# Side-chain requirements of a minibinder against PhoU

The target is the bacterial phosphate-specific transport system accessory protein PhoU. Its site is a helical surface on which phenylalanines and aliphatic residues are flanked by arginines. The 76-residue binder approaches it with two helices and an N-terminal loop.

Target sequence: MGGDRVLSLNIRASLEEDLRMLEEKMLKLASFSKEALANAMRALVHQDLDLANEIIKNDDVLDDLTIDLDRSCVEVIARRQPLARDLRTITTIMKMIVDLERIGDLAVNIARIVLAIGKEPFIKPLIDLPRMAEHAQKMLDMAIDAFLKRDVKEAYEVCKMDNFLDDLERQIVSELFFLMLENPGRTLKQGVQLMFVARHLERVGDHTTNLAEKVIYMITGELIRSSEIR

Starting binder sequence: MSEEFDIFFSKEDLEELLDMMAKQVHYYKERGNPYAESLLKVAIQIAKSRAEILLENGDIDTEEFNKILDDLKKKF

Computed backbone of the complex, before any changes:
């Protein structure tokens, strides 16, 4: 037993190395989902059907990253048998996988709408949809940064940022409704398609606030609702 | 690939579209905004048009179509 103190330090160092590996894999998954979303919006704005098809095809990569991270979390739990805070960190990562995968799936849904619109002229300028997407991507970056830094304040800020997406979705949907009222024969199909793009972007915002809520819970042990943070 | 558009407008997509439209109409109704009535007319027109397409394509039957119209009355 002469090395109990050294062995204990080595066990802790090995667990911390494994936790860093899990965080790196989560960053890779998050980066992939964010890039898929950014590319889906670029494909929409430029009506780039090849890029849209590539996003849909690359959904296999999202699945692989998700499975790999989930498997790695289980393996670390089995190998290290972490307790208390470290177990809560790993289980939080496992729950975050769900939201990150959903964000990637929503990007694919937008890409499918790009294919459905094809090369048809837009019924209105796309100004606010790219703004929604940029805002949602920033929220995602901040949620992941809050996790890595254990920054509760930043996580609360992400929850507040969702109000902008909600307001902008409402504005876009209203404008599309009035276009469809004025000229339903010309605008109905694409109006509905663009309403779904706005809906998917709002749902990305919902998933990023879910990430932030999980970060807050992981750090503080307190369950909060993003709607109460205003 | 152009026919993938019809896949996006499943019965489930119509239900979500109705939810989005109902929320928007109720938002303006609660605020006394005159746009509420105009949005309601558009929402009903869109819902009927999309449901008719689903019925014509065989994606829903007449009983499902009538249920959608009944649910529409409840939502608005």
């Amino acid at each position: 037993m002469g090395g109990d103190r050294v062995l204990s330090l080595n066990i802790r160092a090995s667990l911390e190395e494994d936790l860093r590996m899990l965080e790196e894999k989560m960053l890779k998954l998050a980066s992939f989902s964010k890039e898929a979303l950014a590319n889906a919006m670029r494909a929409l704005v430029h009506q780039d059907l090849d890029l849209a098809n590539e996003i849909i095809k690359n959904d296999d990569v999202l699945d692989d990253l998700t499975i790999d991270l989930d498997r790695s979390c289980v393996e670390v739990i089995a190998r290290r048998q972490p307790l208390a805070r470290d177990l809560r960190t790993i289980t939080t990562i496992m729950k975050m996988i769900v939201d990150l995968e959903r964000i990637g799936d929503l990007a694919v849904n937008i890409a499918r709408i790009v294919l459905a619109i094809g090369k048809e002229p837009f019924i209105k300028p796309l100004i606010d949809l790219p703004r929604m997407a940029e805002h949602a991507q920033k929220m995602l970056d901040m949620a992941i940064d809050a996790f890595l830094k254990r920054d509760v304040k930043e996580a609360y800020e992400v929850c507040k940022m969702d109000n902008f997406l909600d307001d902008l979705e409402r504005q876009i949907v209203s404008e599309l409704f009035f276009l469809m009222l004025e000229n339903p024969g010309r605008t109905l199909k694409q109006g509905v398609q663009l309403m779904f793009v706005a809906r998917h972007l709002e749902r990305v915002g919902d998933h990023t606030t879910n990430l932030a809520e999980k970060v807050i819970y992981m750090i503080t042990g307190e369950l909060i609702r993003s709607s109460e943070i205003r | 690939m152009s026919e993938e558009f019809d896949i996006f407008f499943s019965k489930e997509d119509l239900e979500e579209l109705l939810d989005m439209m109902a929320k928007q109409v109720h938002y303006y109704k609660e605020r006394g905004n005159p746009y509420a009535e105009s949005l309601l007319k558009v929402a009903i027109q869109i819902a009927k048009s999309r449901a008719e397409i689903l019925l014509e394509n065989g994606d829903i039957d007449t009983e499902e179509f009538n249920k959608i119209l009944d649910d529409l009355k409840k939502k608005f």

All structures and binding effects described here are computed, not measured. Each variant is built from and compared with the current lead, initially the starting binder. Residues numbered above 100 belong to the target, and all others to the binder.

## The first helix and the adjoining loop

Asp13Asn removes a charge from a first-helix residue that only grazes the target's Phe196. The mutation is predicted neither to help nor to hurt binding. Asn13 rests more fully against the ring, but this added contact appears to count for little, and the lead is unchanged.

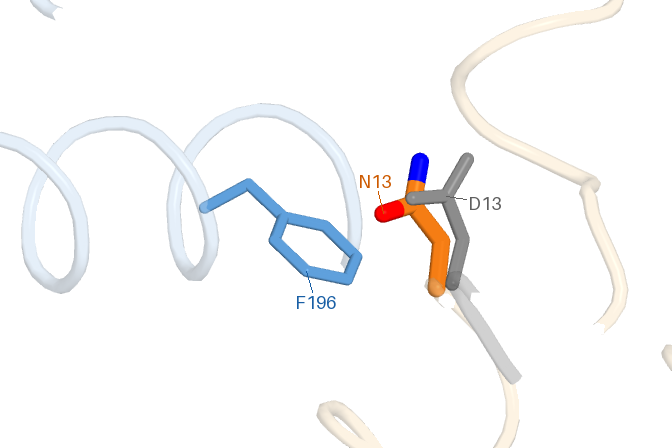
Asp13Asn beside target Phe196, with the old side chain in gray, the new one in orange and target residues in blue. These views use one predicted model apiece and draw its polar contacts as dashes; only those that persist from model to model count as bonds in the text.

Met21Arg replaces a first-helix methionine that lies against the target's Phe177. For this variant, the predicted affinity declines. The complex is not modelled reliably, so no new contacts can be assigned. A likely cause is the cost of bringing a charged group into a largely nonpolar patch.

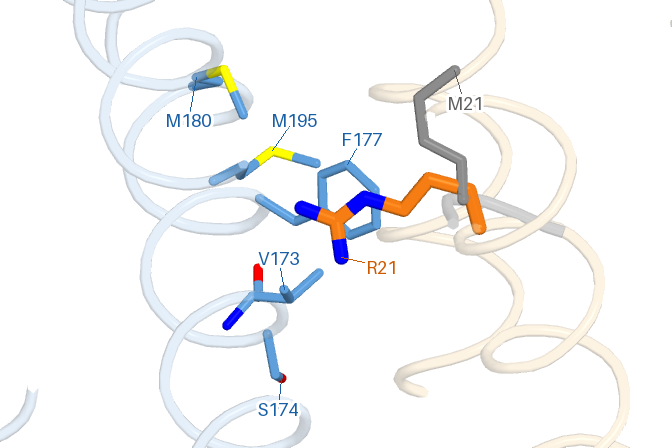
Met21Arg laid onto the earlier design's pose, near target Val173, Phe177, Met180 and Met195.

Phe8Tyr/Asp13Leu alters a loop residue touching the target's Arg112, together with the aspartate at the edge of Phe196. Computationally, this binder performs comparably to the current lead. Tyr8 keeps the Arg112 contact and Leu13 settles against Phe196. Elsewhere, Gln24 gains a hydrogen bond to Ser174 and Val42 reaches Met180, while Phe5 leaves Lys189. These exchanges bring no evident net benefit, and neither mutation is retained.

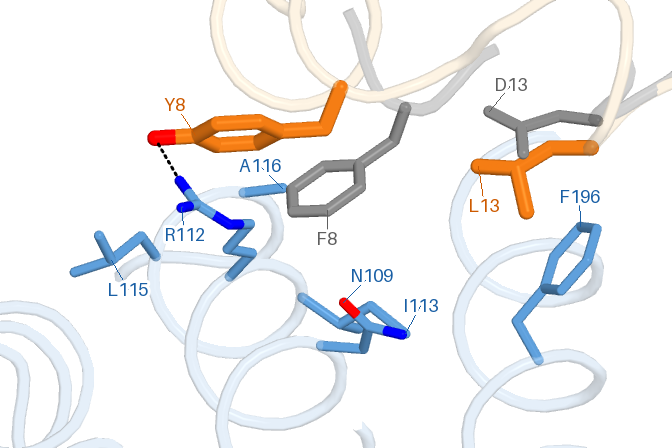
Phe8Tyr/Asp13Leu, with target residues including Arg112 and Phe196.

## The two helices

Ser49Arg places a long, charged side chain at a second-helix position with no persistent target contact. The mutation is predicted to hurt binding, and no dependable binding mode emerges. Arginine may be unwelcome near the target's nonpolar Leu188, but the contacts do not explain the result.

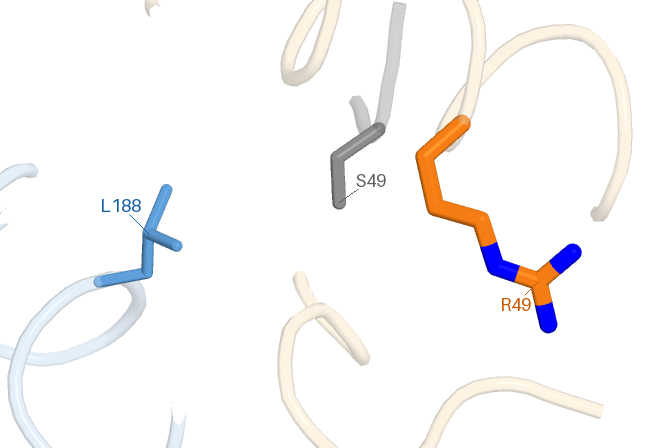
Ser49Arg near target Leu188.

Glu16Phe replaces a first-helix glutamate that lies against the target's Phe196 and Arg199 and forms salt bridges with Arg199 and Arg203. The modelled affinity falls, and the binder's placement becomes uncertain. Phenylalanine cannot pair with the arginines as a carboxylate does, so the lost charge complementarity is the probable cause.

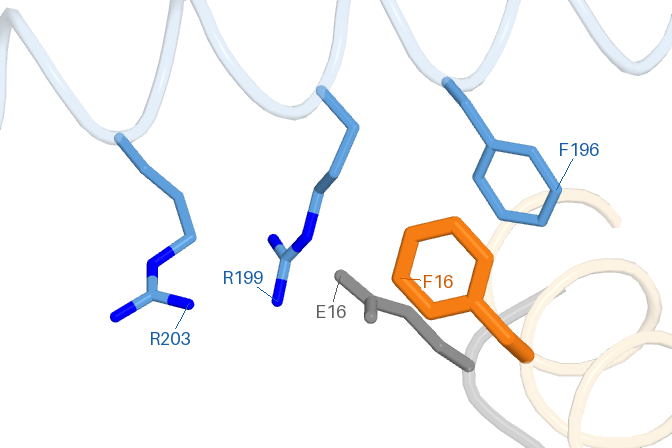
Glu16Phe with target Phe196, Arg199 and Arg203.

Met20Tyr/Tyr28Ser changes two first-helix residues: Met20 contacts the target's Phe196 and Arg199, and Tyr28 hydrogen-bonds to Ser174. In the computation, this binder compares unfavorably with the current lead and lacks a well-defined pose. A rigid ring may fit poorly at position 20, or serine may be too short at position 28; the paired change cannot distinguish the two.

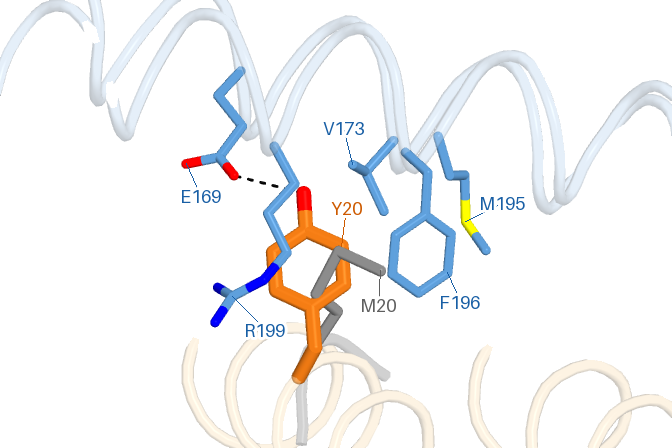
Met20Tyr, with target residues including Met195, Phe196 and Arg199.

Ser38Phe enlarges a small second-helix residue that sits against the target's Leu181. The mutation is predicted to impair binding, and the resulting model is too uncertain to interpret. Although phenylalanine suits a leucine neighbor chemically, there may be little room where serine already reaches the target.

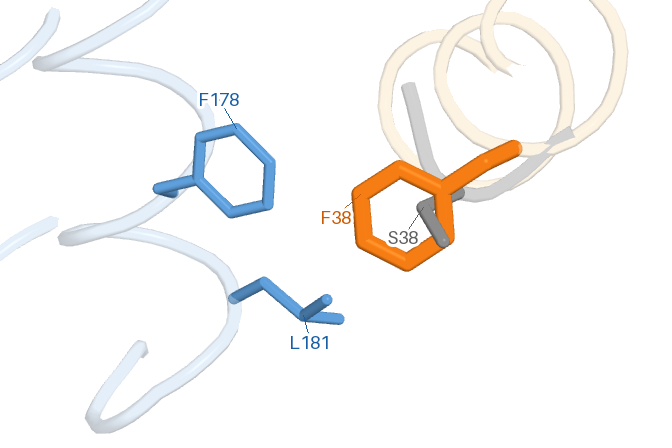
Ser38Phe near target Phe178 and Leu181.

## The loop and the length of the first helix

Phe5Gln/Tyr27Glu removes two aromatic rings, one in the loop against the target's Lys189 and Gln193, the other in the first helix against Arg170. The predicted affinity holds steady. Gln5 has no lasting target contact, and Glu27 only brushes Arg170, without forming a salt bridge. The binder's Lys23 also no longer sits close to the like-charged Arg199. Neither ring seems essential, although offsetting effects are possible, and the lead stays as it is.

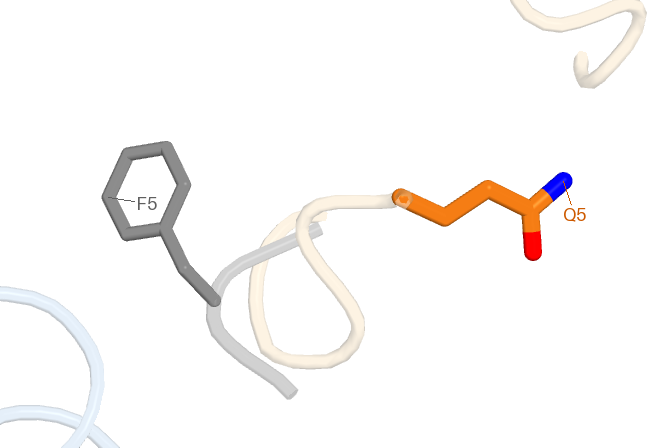
Phe5Gln with the old binder laid onto the new pose, where no target residue is close enough to be drawn.

Phe5Met/Phe8Trp changes the loop residues that touch the target's Lys189 and Gln193 (Phe5) and Arg112 (Phe8). Computationally, this binder fares worse than the current lead, with no trustworthy pose. Both positions have tolerated other substitutions, and the contacts offer no explanation. The bulk of tryptophan is one possibility, but neither mutation is tested alone.

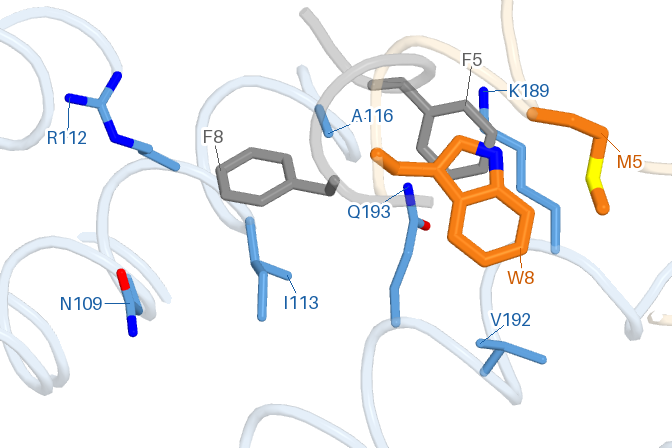
Phe5Met/Phe8Trp, with target residues including Arg112, Lys189 and Gln193.

Met20Lys puts a positive charge on the first-helix residue lying against the target's Phe196 and Arg199. The mutation is predicted to weaken binding, and the complex cannot be modelled with confidence. Lysine resembles methionine in length and flexibility, which suggests that its charge is the difficulty, beside both an arginine and a nonpolar ring.

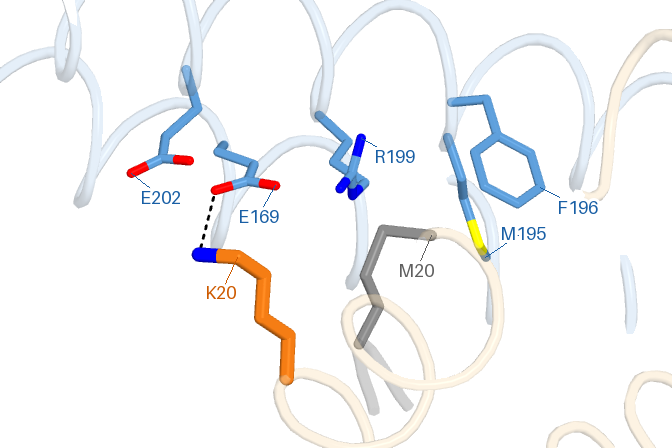
Met20Lys, with target residues including Met195, Phe196 and Arg199.

Gln24Glu acidifies a first-helix residue that hydrogen-bonds to the backbone of the target's Arg170 and touches Val173, Ser174 and Phe177. The computed affinity is essentially unchanged. Glu24 forms a salt bridge with Arg170 and keeps the Phe177 contact. Val42 reaches Met180, Gln45 reaches Leu188, and Lys23 is no longer near Arg199, but Glu16 loses its contact with Phe196 and Met20 its contact with Arg199. Gains and losses appear to cancel, and the mutation is not kept.

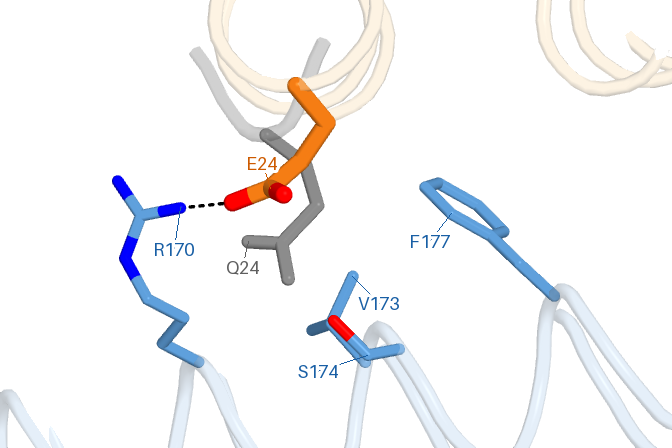
Gln24Glu with target Arg170, Val173, Ser174 and Phe177.

Phe8Asp exchanges the loop ring resting on the target's Arg112 for a short acid. In the models, this binder is on a par with the current lead, which remains in place. Asp8 makes no stable contact with the target, implying that the original ring contributes little.

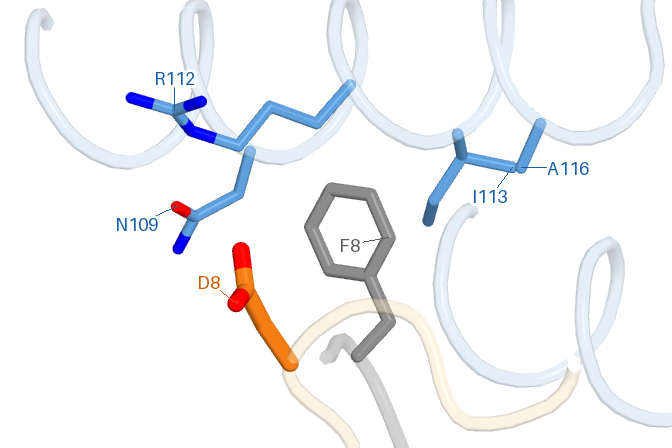
Phe8Asp near target Asn109, Arg112, Ile113 and Ala116.

## The surface around target Ser174 and Phe177

Gln24Thr shortens the glutamine that bonds to the target's Arg170 backbone and touches Val173, Ser174 and Phe177. The mutation is predicted to help binding greatly, and this variant becomes the current lead. Thr24 lies against Ser174 and Phe177 without the hydrogen bond, and Phe5 again leaves Lys189. Since glutamine and glutamate perform alike despite their different polar interactions, a compact, branched side chain probably fits this surface better than a long one.

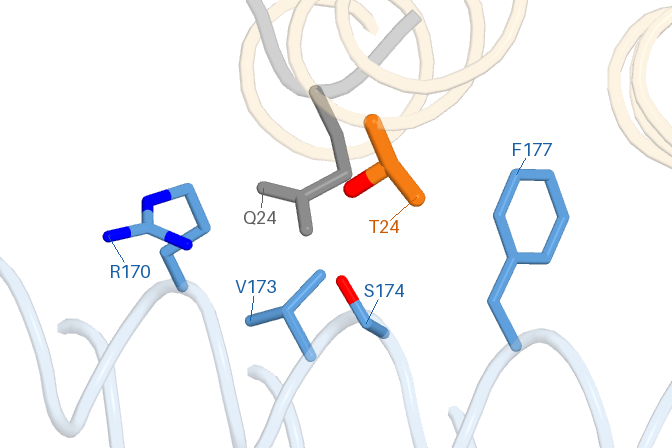
Gln24Thr with target Arg170, Val173, Ser174 and Phe177.

Tyr28Lys replaces a tyrosine that, in the current lead, hydrogen-bonds to the target's Ser174 and lies against both Ser174 and Phe178. The predicted affinity drops sharply. Lys28 makes only glancing contact with Ser174, and both the hydrogen bond and the Phe178 contact are gone. The position probably needs a broad ring, a reading consistent with the earlier variant containing Tyr28Ser.

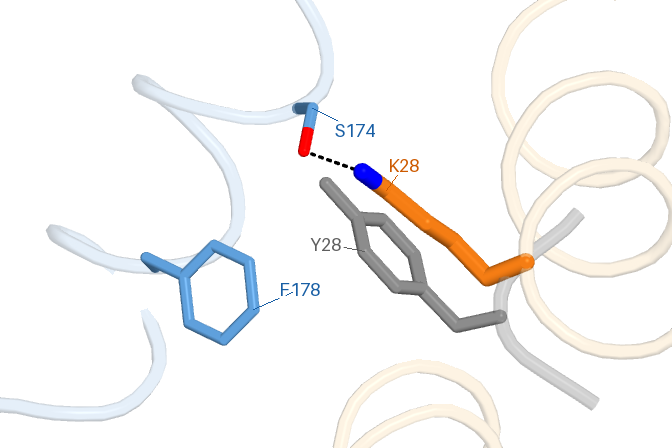
Tyr28Lys with target Ser174 and Phe178.

Phe8Asp/Val42Leu changes the loop residue now only skimming the target's Arg112, along with a second-helix valine against Phe177 and Leu181. Computationally, this binder compares favorably with the current lead and replaces it, carrying both mutations forward. Asp8 again has no steady partner, whereas Leu42 keeps the valine's contacts and extends to Met180. Phe8Asp alone was neutral in the starting binder, so fuller nonpolar packing by leucine is the likelier cause, though Val42Leu is not tested separately.

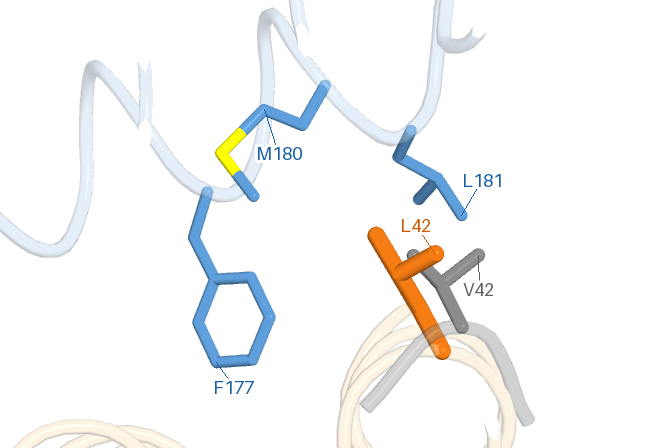
Val42Leu with target Phe177, Met180 and Leu181.

Thr24Gln restores glutamine where threonine touches the target's Ser174 and Phe177. The mutation is predicted to hurt binding, so Thr24 stays. Gln24 hydrogen-bonds to Ser174 and still meets Phe177, but the binder shifts. Leu17 and Met20 lose Phe196, and Asp19 loses a salt bridge with Arg199, while Phe5 and Phe9 pick up Leu188 and Val192, respectively. The longer side chain seems to disturb the seating of the first helix, at a cost its hydrogen bond does not repay.

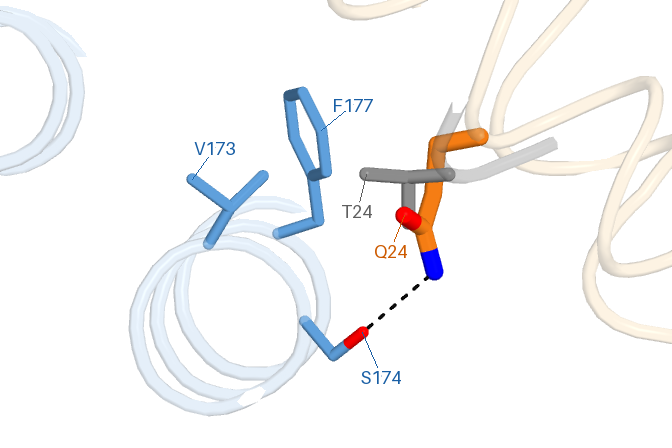
Thr24Gln with target Val173, Ser174 and Phe177.

## The loop near target Val192 and Phe196

Phe9Leu replaces a loop phenylalanine that lies against the target's Phe196. The predicted affinity improves, and the variant becomes the current lead. Leu9 contacts Val192 instead, Ile7 gains Leu188 and Val192, and Phe5 reaches Pro184, while the second helix's Ala43 loses Phe177. The smaller side chain may allow the loop to settle along this nonpolar stretch.

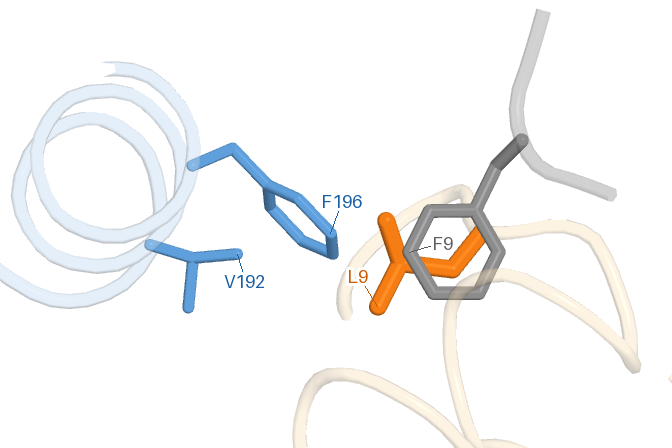
Phe9Leu with target Val192 and Phe196.

## The resulting interface

The best design overall carries Phe8Asp/Phe9Leu/Gln24Thr/Val42Leu. It is predicted to bind far better than the starting binder, and its interface is modelled with confidence.

Final binder sequence: MSEEFDIDLSKEDLEELLDMMAKTVHYYKERGNPYAESLLKLAIQIAKSRAEILLENGDIDTEEFNKILDDLKKKF

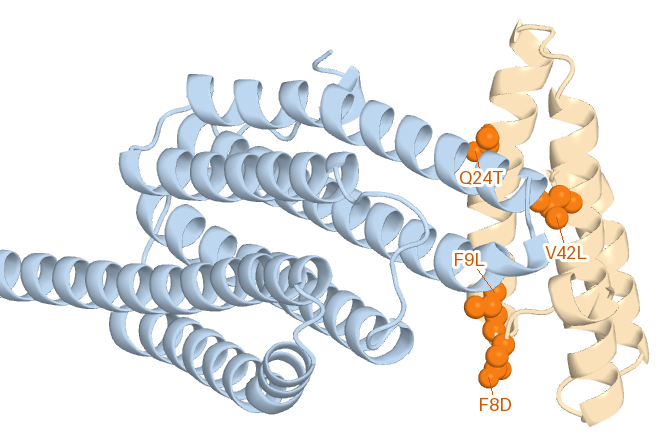
The whole final complex, with the target in pale blue, the binder in pale orange and side chains that differ from the start as orange spheres.

The predictions favor close nonpolar coverage of the target's Phe177 and its neighbors, supplied by the binder's Met21, Val25, Leu39 and Leu42. They favor compact threonine at position 24 and tyrosine at position 28, which spans Ser174 and Phe178. Around the target's Phe196, the interface rests on Leu17 and Met20, with the acidic Glu16 pairing with Arg199 and Arg203. In the loop, leucine is preferred to phenylalanine at position 9, joining Ile7 against Val192. Binder positions 5, 8, 13 and 27 appear more permissive, although Phe5Met/Phe8Trp is disfavored.

The models argue against positive charges at binder positions 20, 21, 28 and 49, against an aromatic ring in place of Glu16 or Ser38, and against long polar residues at position 24. On this surface, they reward side chains that fit the available space more consistently than those that add a hydrogen bond or salt bridge.